# Nanobody recognition of an OmpR/PhoB-type domain

The target was an OmpR/PhoB-type domain-containing protein from an unclassified Streptomyces, possibly a single domain of the full protein. Its site comprised a helical face with both nonpolar and charged side chains, the N-terminal segment, and residues from strands and loops nearer the C-terminus. All structures and binding effects described here were predicted by computation, not measured in a laboratory.

Target sequence: MTRIPLTPTHWHLVEVLVRNSGRLVSRQQLLEEVWGPSRTTPGHYLRVCMAQLRRKLETDPARPRHFVTAPGKGYRFDP

Starting nanobody sequence: QVQLVESGGGLVQAGDSLRLSCAASGLTISDSFMGWFRQAPGREREFVASIRLSDRPTYGTDSVKGRFAISRDNAKNTMYLQMNSLKPEDTAVYYCAAVSLSRGLPLELYWGQGTQVTVSS

Co-folded model of the target and the binder:
């Protein structure tokens, strides 16, 4: 078995989502936990990082089974 | 098959320490999300601590952070939770949890059977 390479940012996103498994994590919470509360990171950056995670971890990134979007609200890890 | 087996729980007095162990087989803990959760009767399971690939810990609350320490021994494929200055509110069943981030294993959340920790005053 080969380790899937994750950047520190990707790893942090996985950790936040998995520790809240089955529960919605808001966009604001993810931005604050991963990039800090005073960050001026553009809102689309989270979307880009989540797409990158899906390409690395999902069997079919276009139809994610585990890293799920809640439109307009945030993301959830479904086991 | 993946198995996670917790041990080290017990009945202790307030102020005592315990060390929990989570022995893993069927996955490699250094390639995985690893964390501790706990559940008291009538309450939802809550996050206690996790350890990242770089051994960087995260704790669920400031009270836990000052008293609990998560660690791992990759050679033994075992995660630990050192619990100091235990309080009656720490009474719960403690579970280890894992998600493998390796190719060749499904991206699933695995749970141990749990180990009881009871803290009397």
């Amino acid at each position: 078995m080969t380790r899937i390479p994750l950047t520190p940012t990707h790893w942090h996103l996985v950790e936040v989502l998995v520790r809240n498994s089955g529960r919605l994590v808001s966009r604001q919470q993810l931005l604050e936990e991963v990039w800090g509360p005073s960050r001026t990171t553009p809102g689309h950056y989270l979307r880009v990082c989540m797409a990158q995670l899906r390409r690395k971890l999902e069997t079919d990134p276009a139809r994610p089974r585990h890293f799920v979007t809640a439109p307009g609200k945030g993301y959830r890890f479904d086991p | 098959q993946v198995q996670l087996v917790e041990s080290g729980g017990g009945l202790v007095q307030a102020g005592d320490s315990l060390r929990l162990s989570c022995a893993a087989s069927g996955l490699t803990i250094s390639d995985s999300f690893m964390g501790w959760f706990r559940q008291a009767p009538g309450r939802e399971r809550e996050f206690v601590a996790s350890i990242r690939l770089s051994d960087r810990p995260t704790y669920g609350t400031d009270s836990v952070k000052g008293r609990f320490a998560i660690s791992r021994d990759n050679a033994k494929n075992t995660m630990y939770l050192q619990m100091n200055s235990l309080k009656p509110e720490d009474t719960a069943v403690y579970y280890c949890a894992a998600v493998s981030l390796s190719r060749g294993l499904p991206l699933e959340l695995y749970w141990g059977q749990g180990t009881q920790v009871t803290v009397s005053s």

Numbering runs sequentially along each chain and follows no antibody scheme. Residues belong to the nanobody unless marked as the target's. Each mutant was made from, and compared with, the template, meaning the best design up to that point.

## The helical face and the CDR3 contacts

Phe33Ala with Arg52Asn was predicted to be far worse than the starting design. Phe33 in CDR1 had lain against target Glu15, Val18 and Arg19, and Arg52 in CDR2 against target His12 and Glu15. The mutant could not be placed reliably on the target. Losing an aromatic surface and a positive charge near a glutamate was a plausible cause, although the two effects could not be separated.

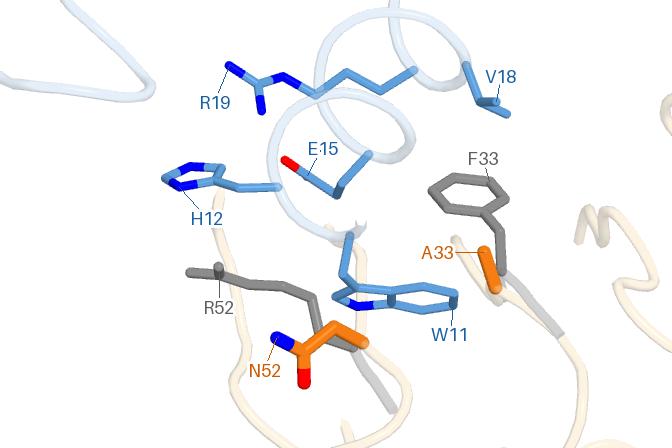
Phe33Ala and Arg52Asn laid onto the template's pose near target His12, Glu15, Val18 and Arg19, with old side chains gray, new ones orange and target residues blue. Only one of the repeated predictions is pictured each time, with dashes for its possible hydrogen bonds; the text follows the consensus of the predictions, so the two can differ.

Leu53Ile with Leu101Ile was unfavorable for predicted binding. Position 53 touched target Trp11 with either side chain. Leu101 in CDR3 had contacted target Trp11, Val14 and Leu57 while forming a backbone hydrogen bond with target Ile4. Ile101 touched target Ile4 and Leu6, but lost that bond and the contact with target Val14. Branching close to the main chain may have disturbed the backbone pairing.

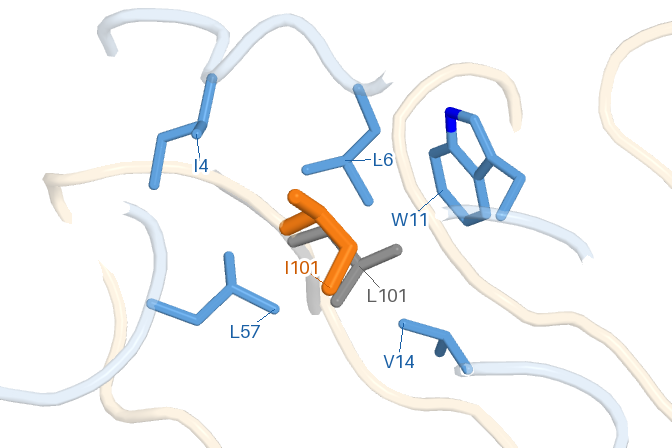
Leu101Ile among target Ile4, Leu6, Trp11, Val14 and Leu57.

With Ser30Glu and Leu107Trp in place, predicted binding fell sharply. Ser30 had only grazed target Arg3, whereas Leu107 had nestled among target Leu57, His66, Phe67 and Phe77, with a backbone hydrogen bond to the histidine. No dependable complex emerged. An indole may have been too large for the leucine's space, though the new glutamate could also have contributed.

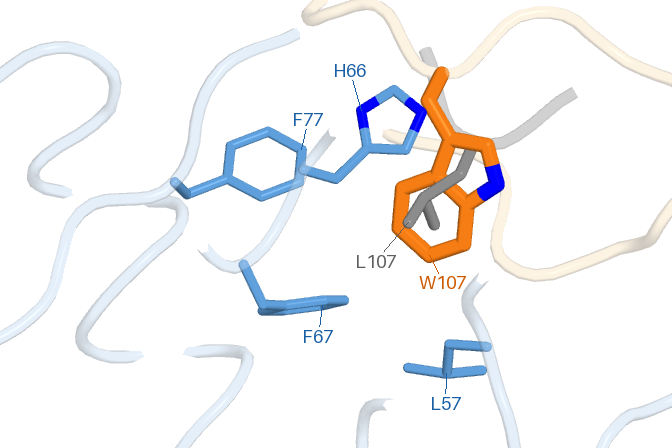
Leu107Trp beside target Leu57, His66, Phe67 and Phe77.

Computed against the template, Arg103Phe with Leu107His was strongly negative for binding. Arg103 had paired its backbone with target Thr2 and rested on that residue and target Ile4. The mutant's orientation was uncertain, so its contacts could not be read. A polar imidazole at 107 was probably a poor match for the largely nonpolar surroundings.

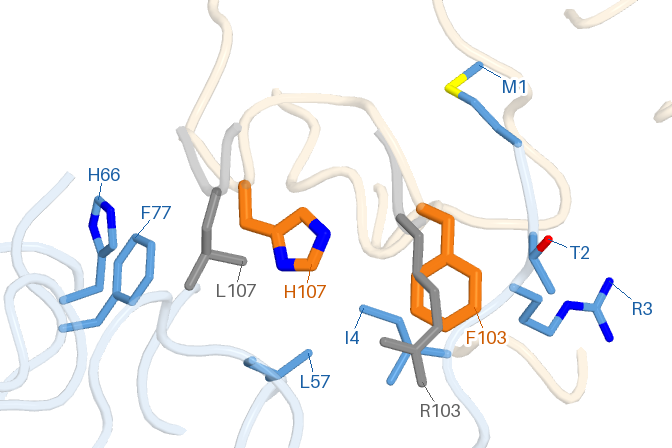
Leu107His and Arg103Phe laid onto the template's pose near target Thr2, Ile4, Leu57, His66 and Phe77.

For Pro57Thr with Leu101Phe, the predicted binding outlook was positive, and this mutant became the template. Phe101 preserved the backbone bond to target Ile4 and the contacts with target Trp11, Val14 and Leu57, and added target Leu6. The ring probably filled this hydrophobic cluster more completely. Nanobody position 57 made no persistent contact before or after, but replacing proline could have helped indirectly.

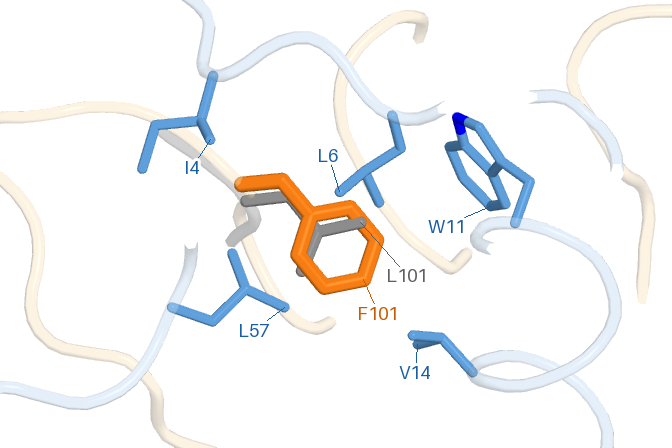
Leu101Phe among target Ile4, Leu6, Trp11, Val14 and Leu57.

## The helix and its margins

Arg52Leu with Ser102Gly was predicted to be far worse. Arg52 had hydrogen-bonded to target His12, whereas Leu52 touched only target Glu15, and the hydrogen bond from Thr58 to that glutamate disappeared. Ser102 had rested on target Met1, while Gly102 merely brushed target Arg3. Lost polar interactions and a more flexible CDR3 were both possible causes.

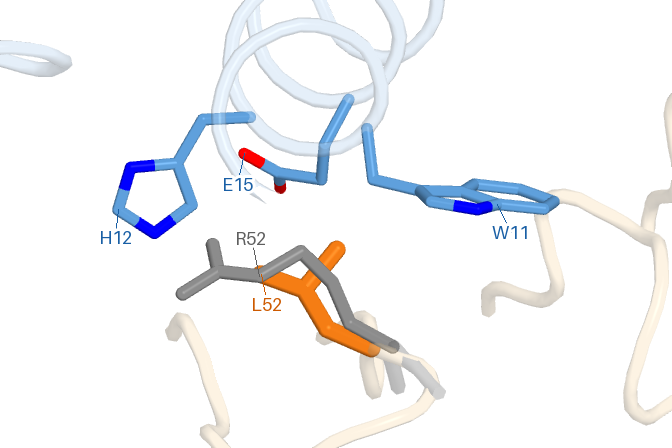
Arg52Leu near target Trp11, His12 and Glu15.

Gly35Leu alone was unfavorable for modelled binding. Glycine had made no lasting contact, and leucine reached target Val18 and Arg19, while Leu53 gained target Arg3. However, Phe33 and Thr58 lost target Arg19, and Val99 lost target Phe77. The added bulk appeared to compete with side chains already occupying this part of the helix.

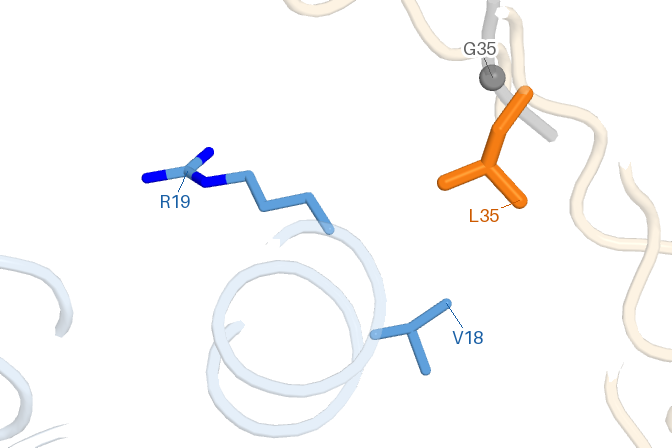
Gly35Leu beside target Val18 and Arg19.

With Gly26Trp and Val99Met in place, predicted binding fell. Gly26 had skimmed target Met1, and tryptophan found no stable partner. Met99 retained valine's contacts with target Val18 and Phe77, but Leu109 shifted from target Pro79 to target Val18, and Thr58 lost target Arg19. The longer methionine may have displaced nearby packing.

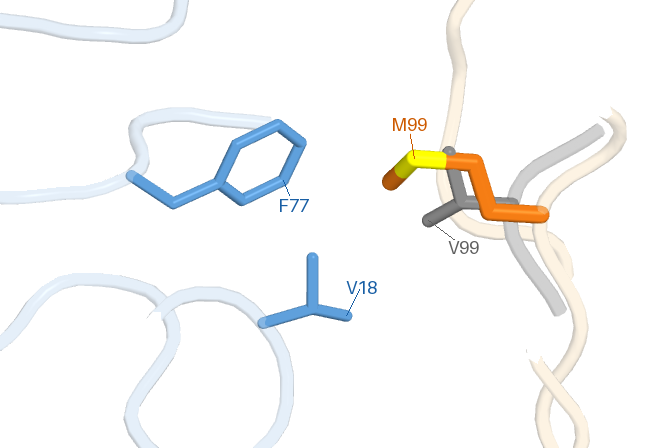
Val99Met beside target Val18 and Phe77.

The computed outcome of Gly26Trp with Asp31Gln was negative for binding. Trp26 again made no settled contact, and Gln31 lay against target Arg3 as aspartate had. A neutral amide could not form the salt bridge seen there in the starting design, but Gly26Trp, shared with the previous mutant, might equally have been responsible.

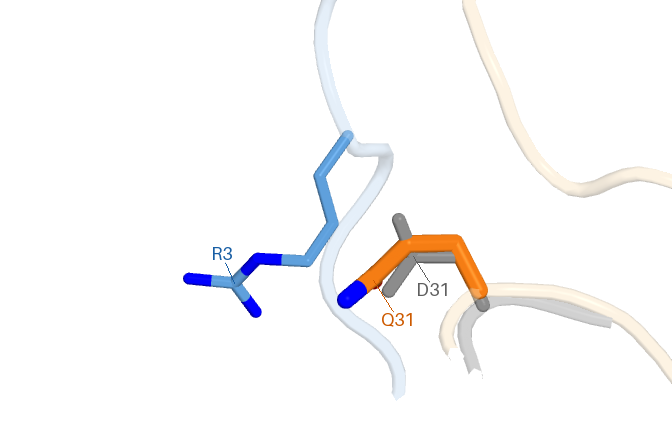
Asp31Gln beside target Arg3.

For Ser102Thr, the expected binding outlook was about neutral, and serine was kept. Contact moved from target Met1 to target Thr2 and Arg3, suggesting that the target's N-terminus accommodated either small hydroxyl side chain.

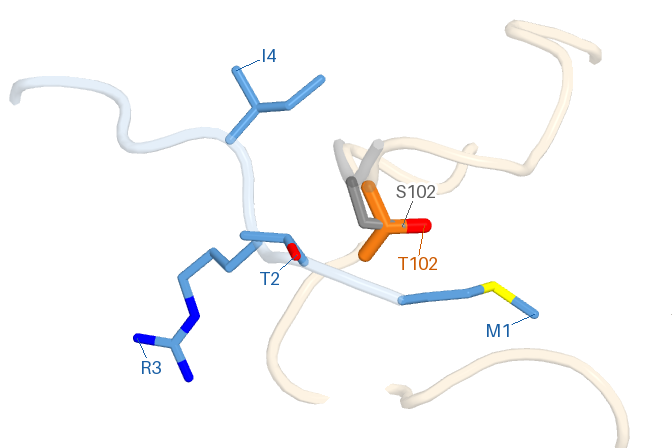
Ser102Thr near target Met1, Thr2, Arg3 and Ile4.

Ser50Asn with Leu107Asn was predicted to be far worse. Ser50 had hydrogen-bonded to target Glu15, and Leu107 had lain against target Leu57, His66 and Phe67. The mutant adopted no well-defined binding mode. Burying an amide in the leucine's place was probably costly, and the larger residue at 50 may also have disrupted the serine's bond.

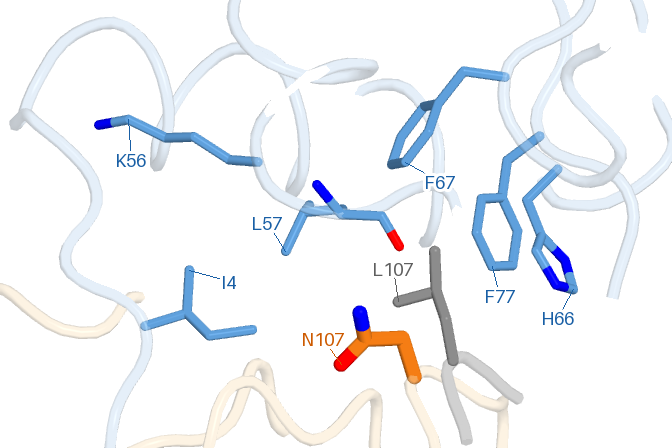
Leu107Asn laid onto the template's pose near target Leu57, His66, Phe67 and Phe77.

## The surface from target Trp11 to Arg19

Phe33Val with Phe101Leu was strongly unfavorable for predicted binding. Val33 kept target Glu15 and gained target Trp11, but no longer reached target Val18 or Arg19. Leu101 retained the backbone bond yet lost target Val14, and Thr58 lost its hydrogen bond to target Glu15. The two smaller side chains probably left the helix insufficiently covered.

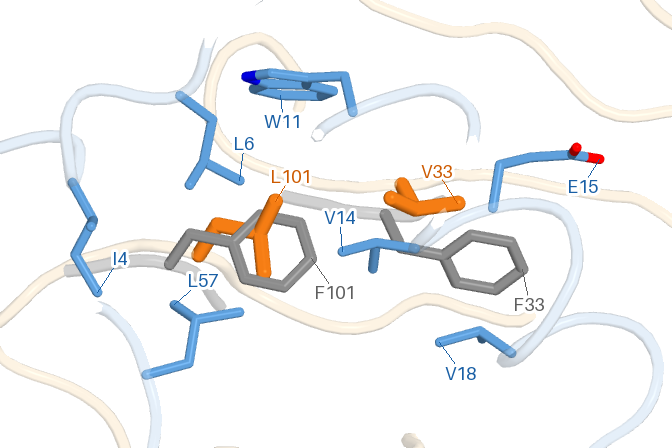
Phe101Leu and Phe33Val near target Ile4, Leu6, Trp11, Val14, Glu15, Val18 and Leu57.

With Phe33Ile alone in place, modelled binding fell steeply. No trustworthy arrangement of the complex remained to explain the loss. In this template, where position 35 was glycine, the ring's reach across target Glu15, Val18 and Arg19 appeared to be needed.

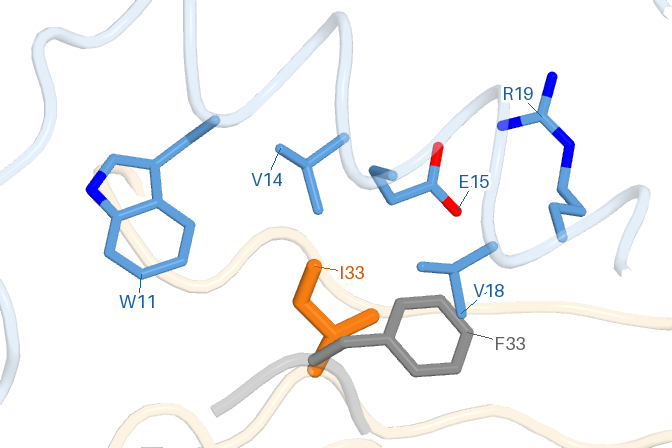
Phe33Ile near target Trp11, Val14, Glu15, Val18 and Arg19.

Computed against the template, Phe101Arg with Leu105Pro was strongly negative for binding. Phe101 had occupied the cluster of target Leu6, Trp11, Val14 and Leu57, and Leu105 had touched target Met1. The mutant's placement was unresolved. A charge in that nonpolar cluster was a likely liability, and proline may also have distorted CDR3.

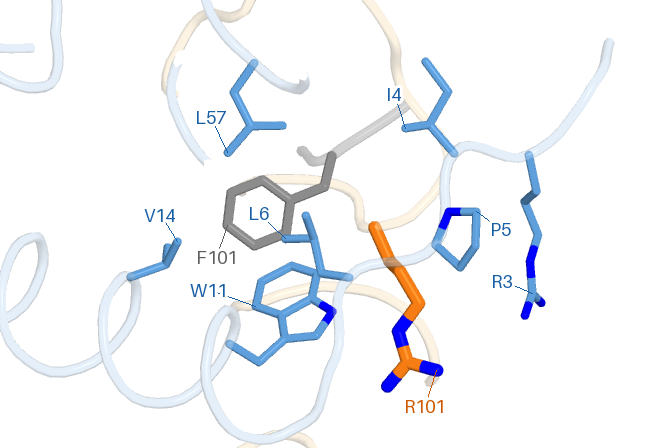
Phe101Arg among target Ile4, Leu6, Trp11, Val14 and Leu57.

For Phe33Ile with Gly35Leu, the predicted binding outlook was positive, and both substitutions entered the template. Ile33 settled against target Trp11, Val14 and Glu15, while Leu35 took over target Val18 and Arg19. The gain came even though Thr58 lost its bond to target Glu15 and its contact with target Arg19, and Val99 lost target Phe77.

Each substitution had been harmful alone in the same template, so the benefit belonged to the pair. Removing the ring probably made room for Leu35, which in turn covered the surface that isoleucine could not reach.

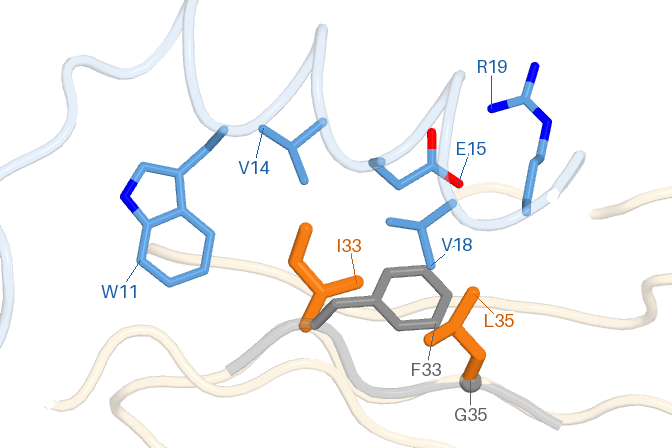
Phe33Ile and Gly35Leu along target Trp11, Val14, Glu15, Val18 and Arg19.

## CDR2 and the flanks of CDR3

Leu53Phe with Leu109Phe was predicted to be far worse. Phe53 kept target Trp11 and added target Arg3, while the salt bridge from Asp31 to that arginine was lost. Phe109 pressed against target Val18, Ser21, Phe77 and Pro79, which leucine had touched only lightly. The extra packing may have come at the price of crowding and the broken ion pair.

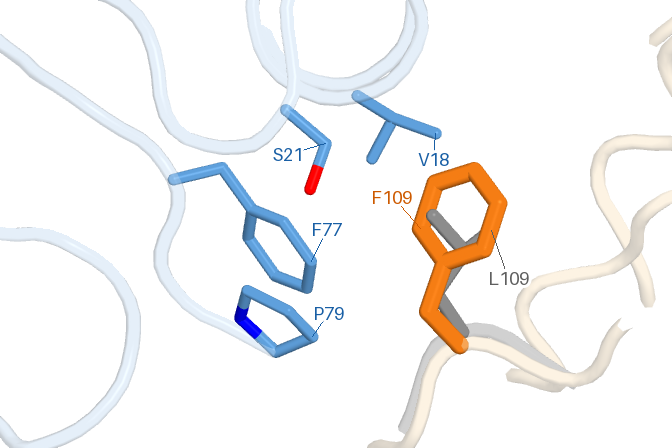
Leu109Phe near target Val18, Ser21, Phe77 and Pro79.

Leu53Val with Phe101Tyr was unfavorable for computed binding. Val53 still met target Trp11. Tyr101 touched target Ile4 and Leu57, but lost the backbone bond and the contacts with target Leu6, Trp11 and Val14. The hydroxyl may have kept the ring from seating in its nonpolar cluster.

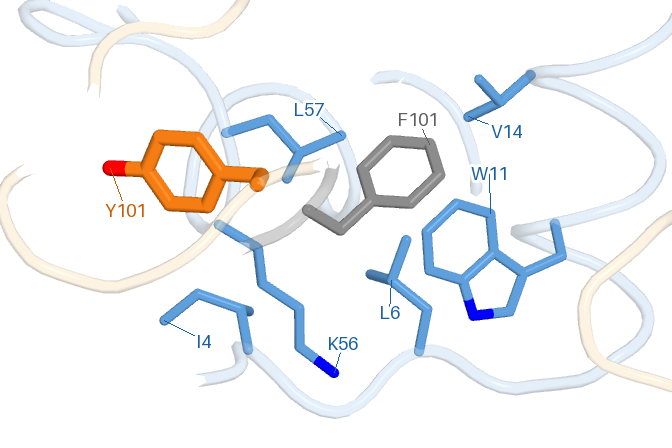
Phe101Tyr near target Ile4, Leu6, Trp11, Val14 and Leu57.

With Thr58Gln in place, predicted binding rose, and this mutant became the template. Both side chains lay against target Glu15, so the contacts did not explain the gain. A longer, flexible amide may simply have suited this charged part of the helix.

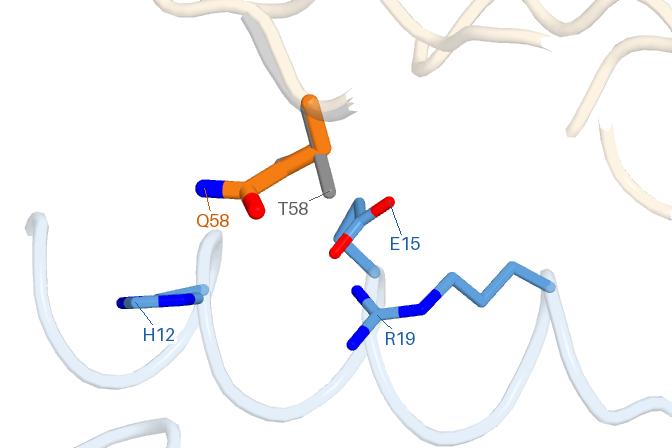
Thr58Gln near target His12, Glu15 and Arg19.

The computed outcome of Arg52Leu with Arg103Ile was strongly negative for binding. Leu52 retained target Glu15 but lost target Trp11 and His12. Ile103 kept the backbone bond to target Thr2 and exchanged target Ile4 for target Met1 and Arg3. That arginine also gained a backbone hydrogen bond from Ser30 and a contact with Leu53. These additions apparently did not compensate, and the loss of Arg52 was again a plausible cause.

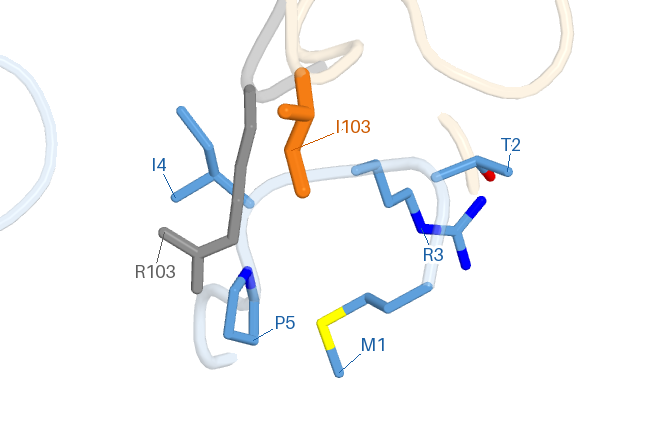
Arg103Ile beside target Met1, Thr2, Arg3, Ile4 and Pro5.

## The interface as a whole

The best design carried Phe33Ile, Gly35Leu, Pro57Thr, Thr58Gln and Leu101Phe. It was predicted to bind far better than the starting nanobody, and its interface was modelled with confidence.

Final nanobody sequence: QVQLVESGGGLVQAGDSLRLSCAASGLTISDSIMLWFRQAPGREREFVASIRLSDRTQYGTDSVKGRFAISRDNAKNTMYLQMNSLKPEDTAVYYCAAVSFSRGLPLELYWGQGTQVTVSS

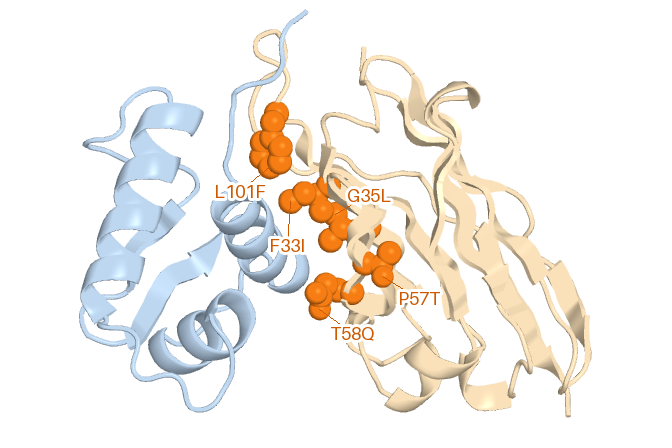
The final complex, with the target pale blue, the nanobody pale orange and side chains that differ from the start as orange spheres.

The predictions favored two hydrophobic anchors in CDR3: phenylalanine at 101 against target Leu6, Trp11, Val14 and Leu57, and leucine at 107 against target Leu57, His66, Phe67 and Phe77. Backbone hydrogen bonds from 101, 103 and 107 to target Ile4, Thr2 and His66 accompanied them. Along the helix, they favored the aliphatic pair Ile33 and Leu35, with Val99 on target Val18 and framework Phe37 and Phe47 on target Arg19. Polar Ser50, Arg52 and Gln58 surrounded target Glu15, and acidic Asp31 paired with target Arg3.

The predictions argued against shrinking 33 or enlarging 35 without the complementary substitution. They also disfavored replacing Arg52, placing polar, charged or β-branched residues at 101, placing polar or oversized ones at 107, and adding bulk at 53, 99 or 109, although each of these cautions rested on double mutants. Overall, they favored closely fitted nonpolar side chains that left the backbone pairing and the neighboring charged contacts intact.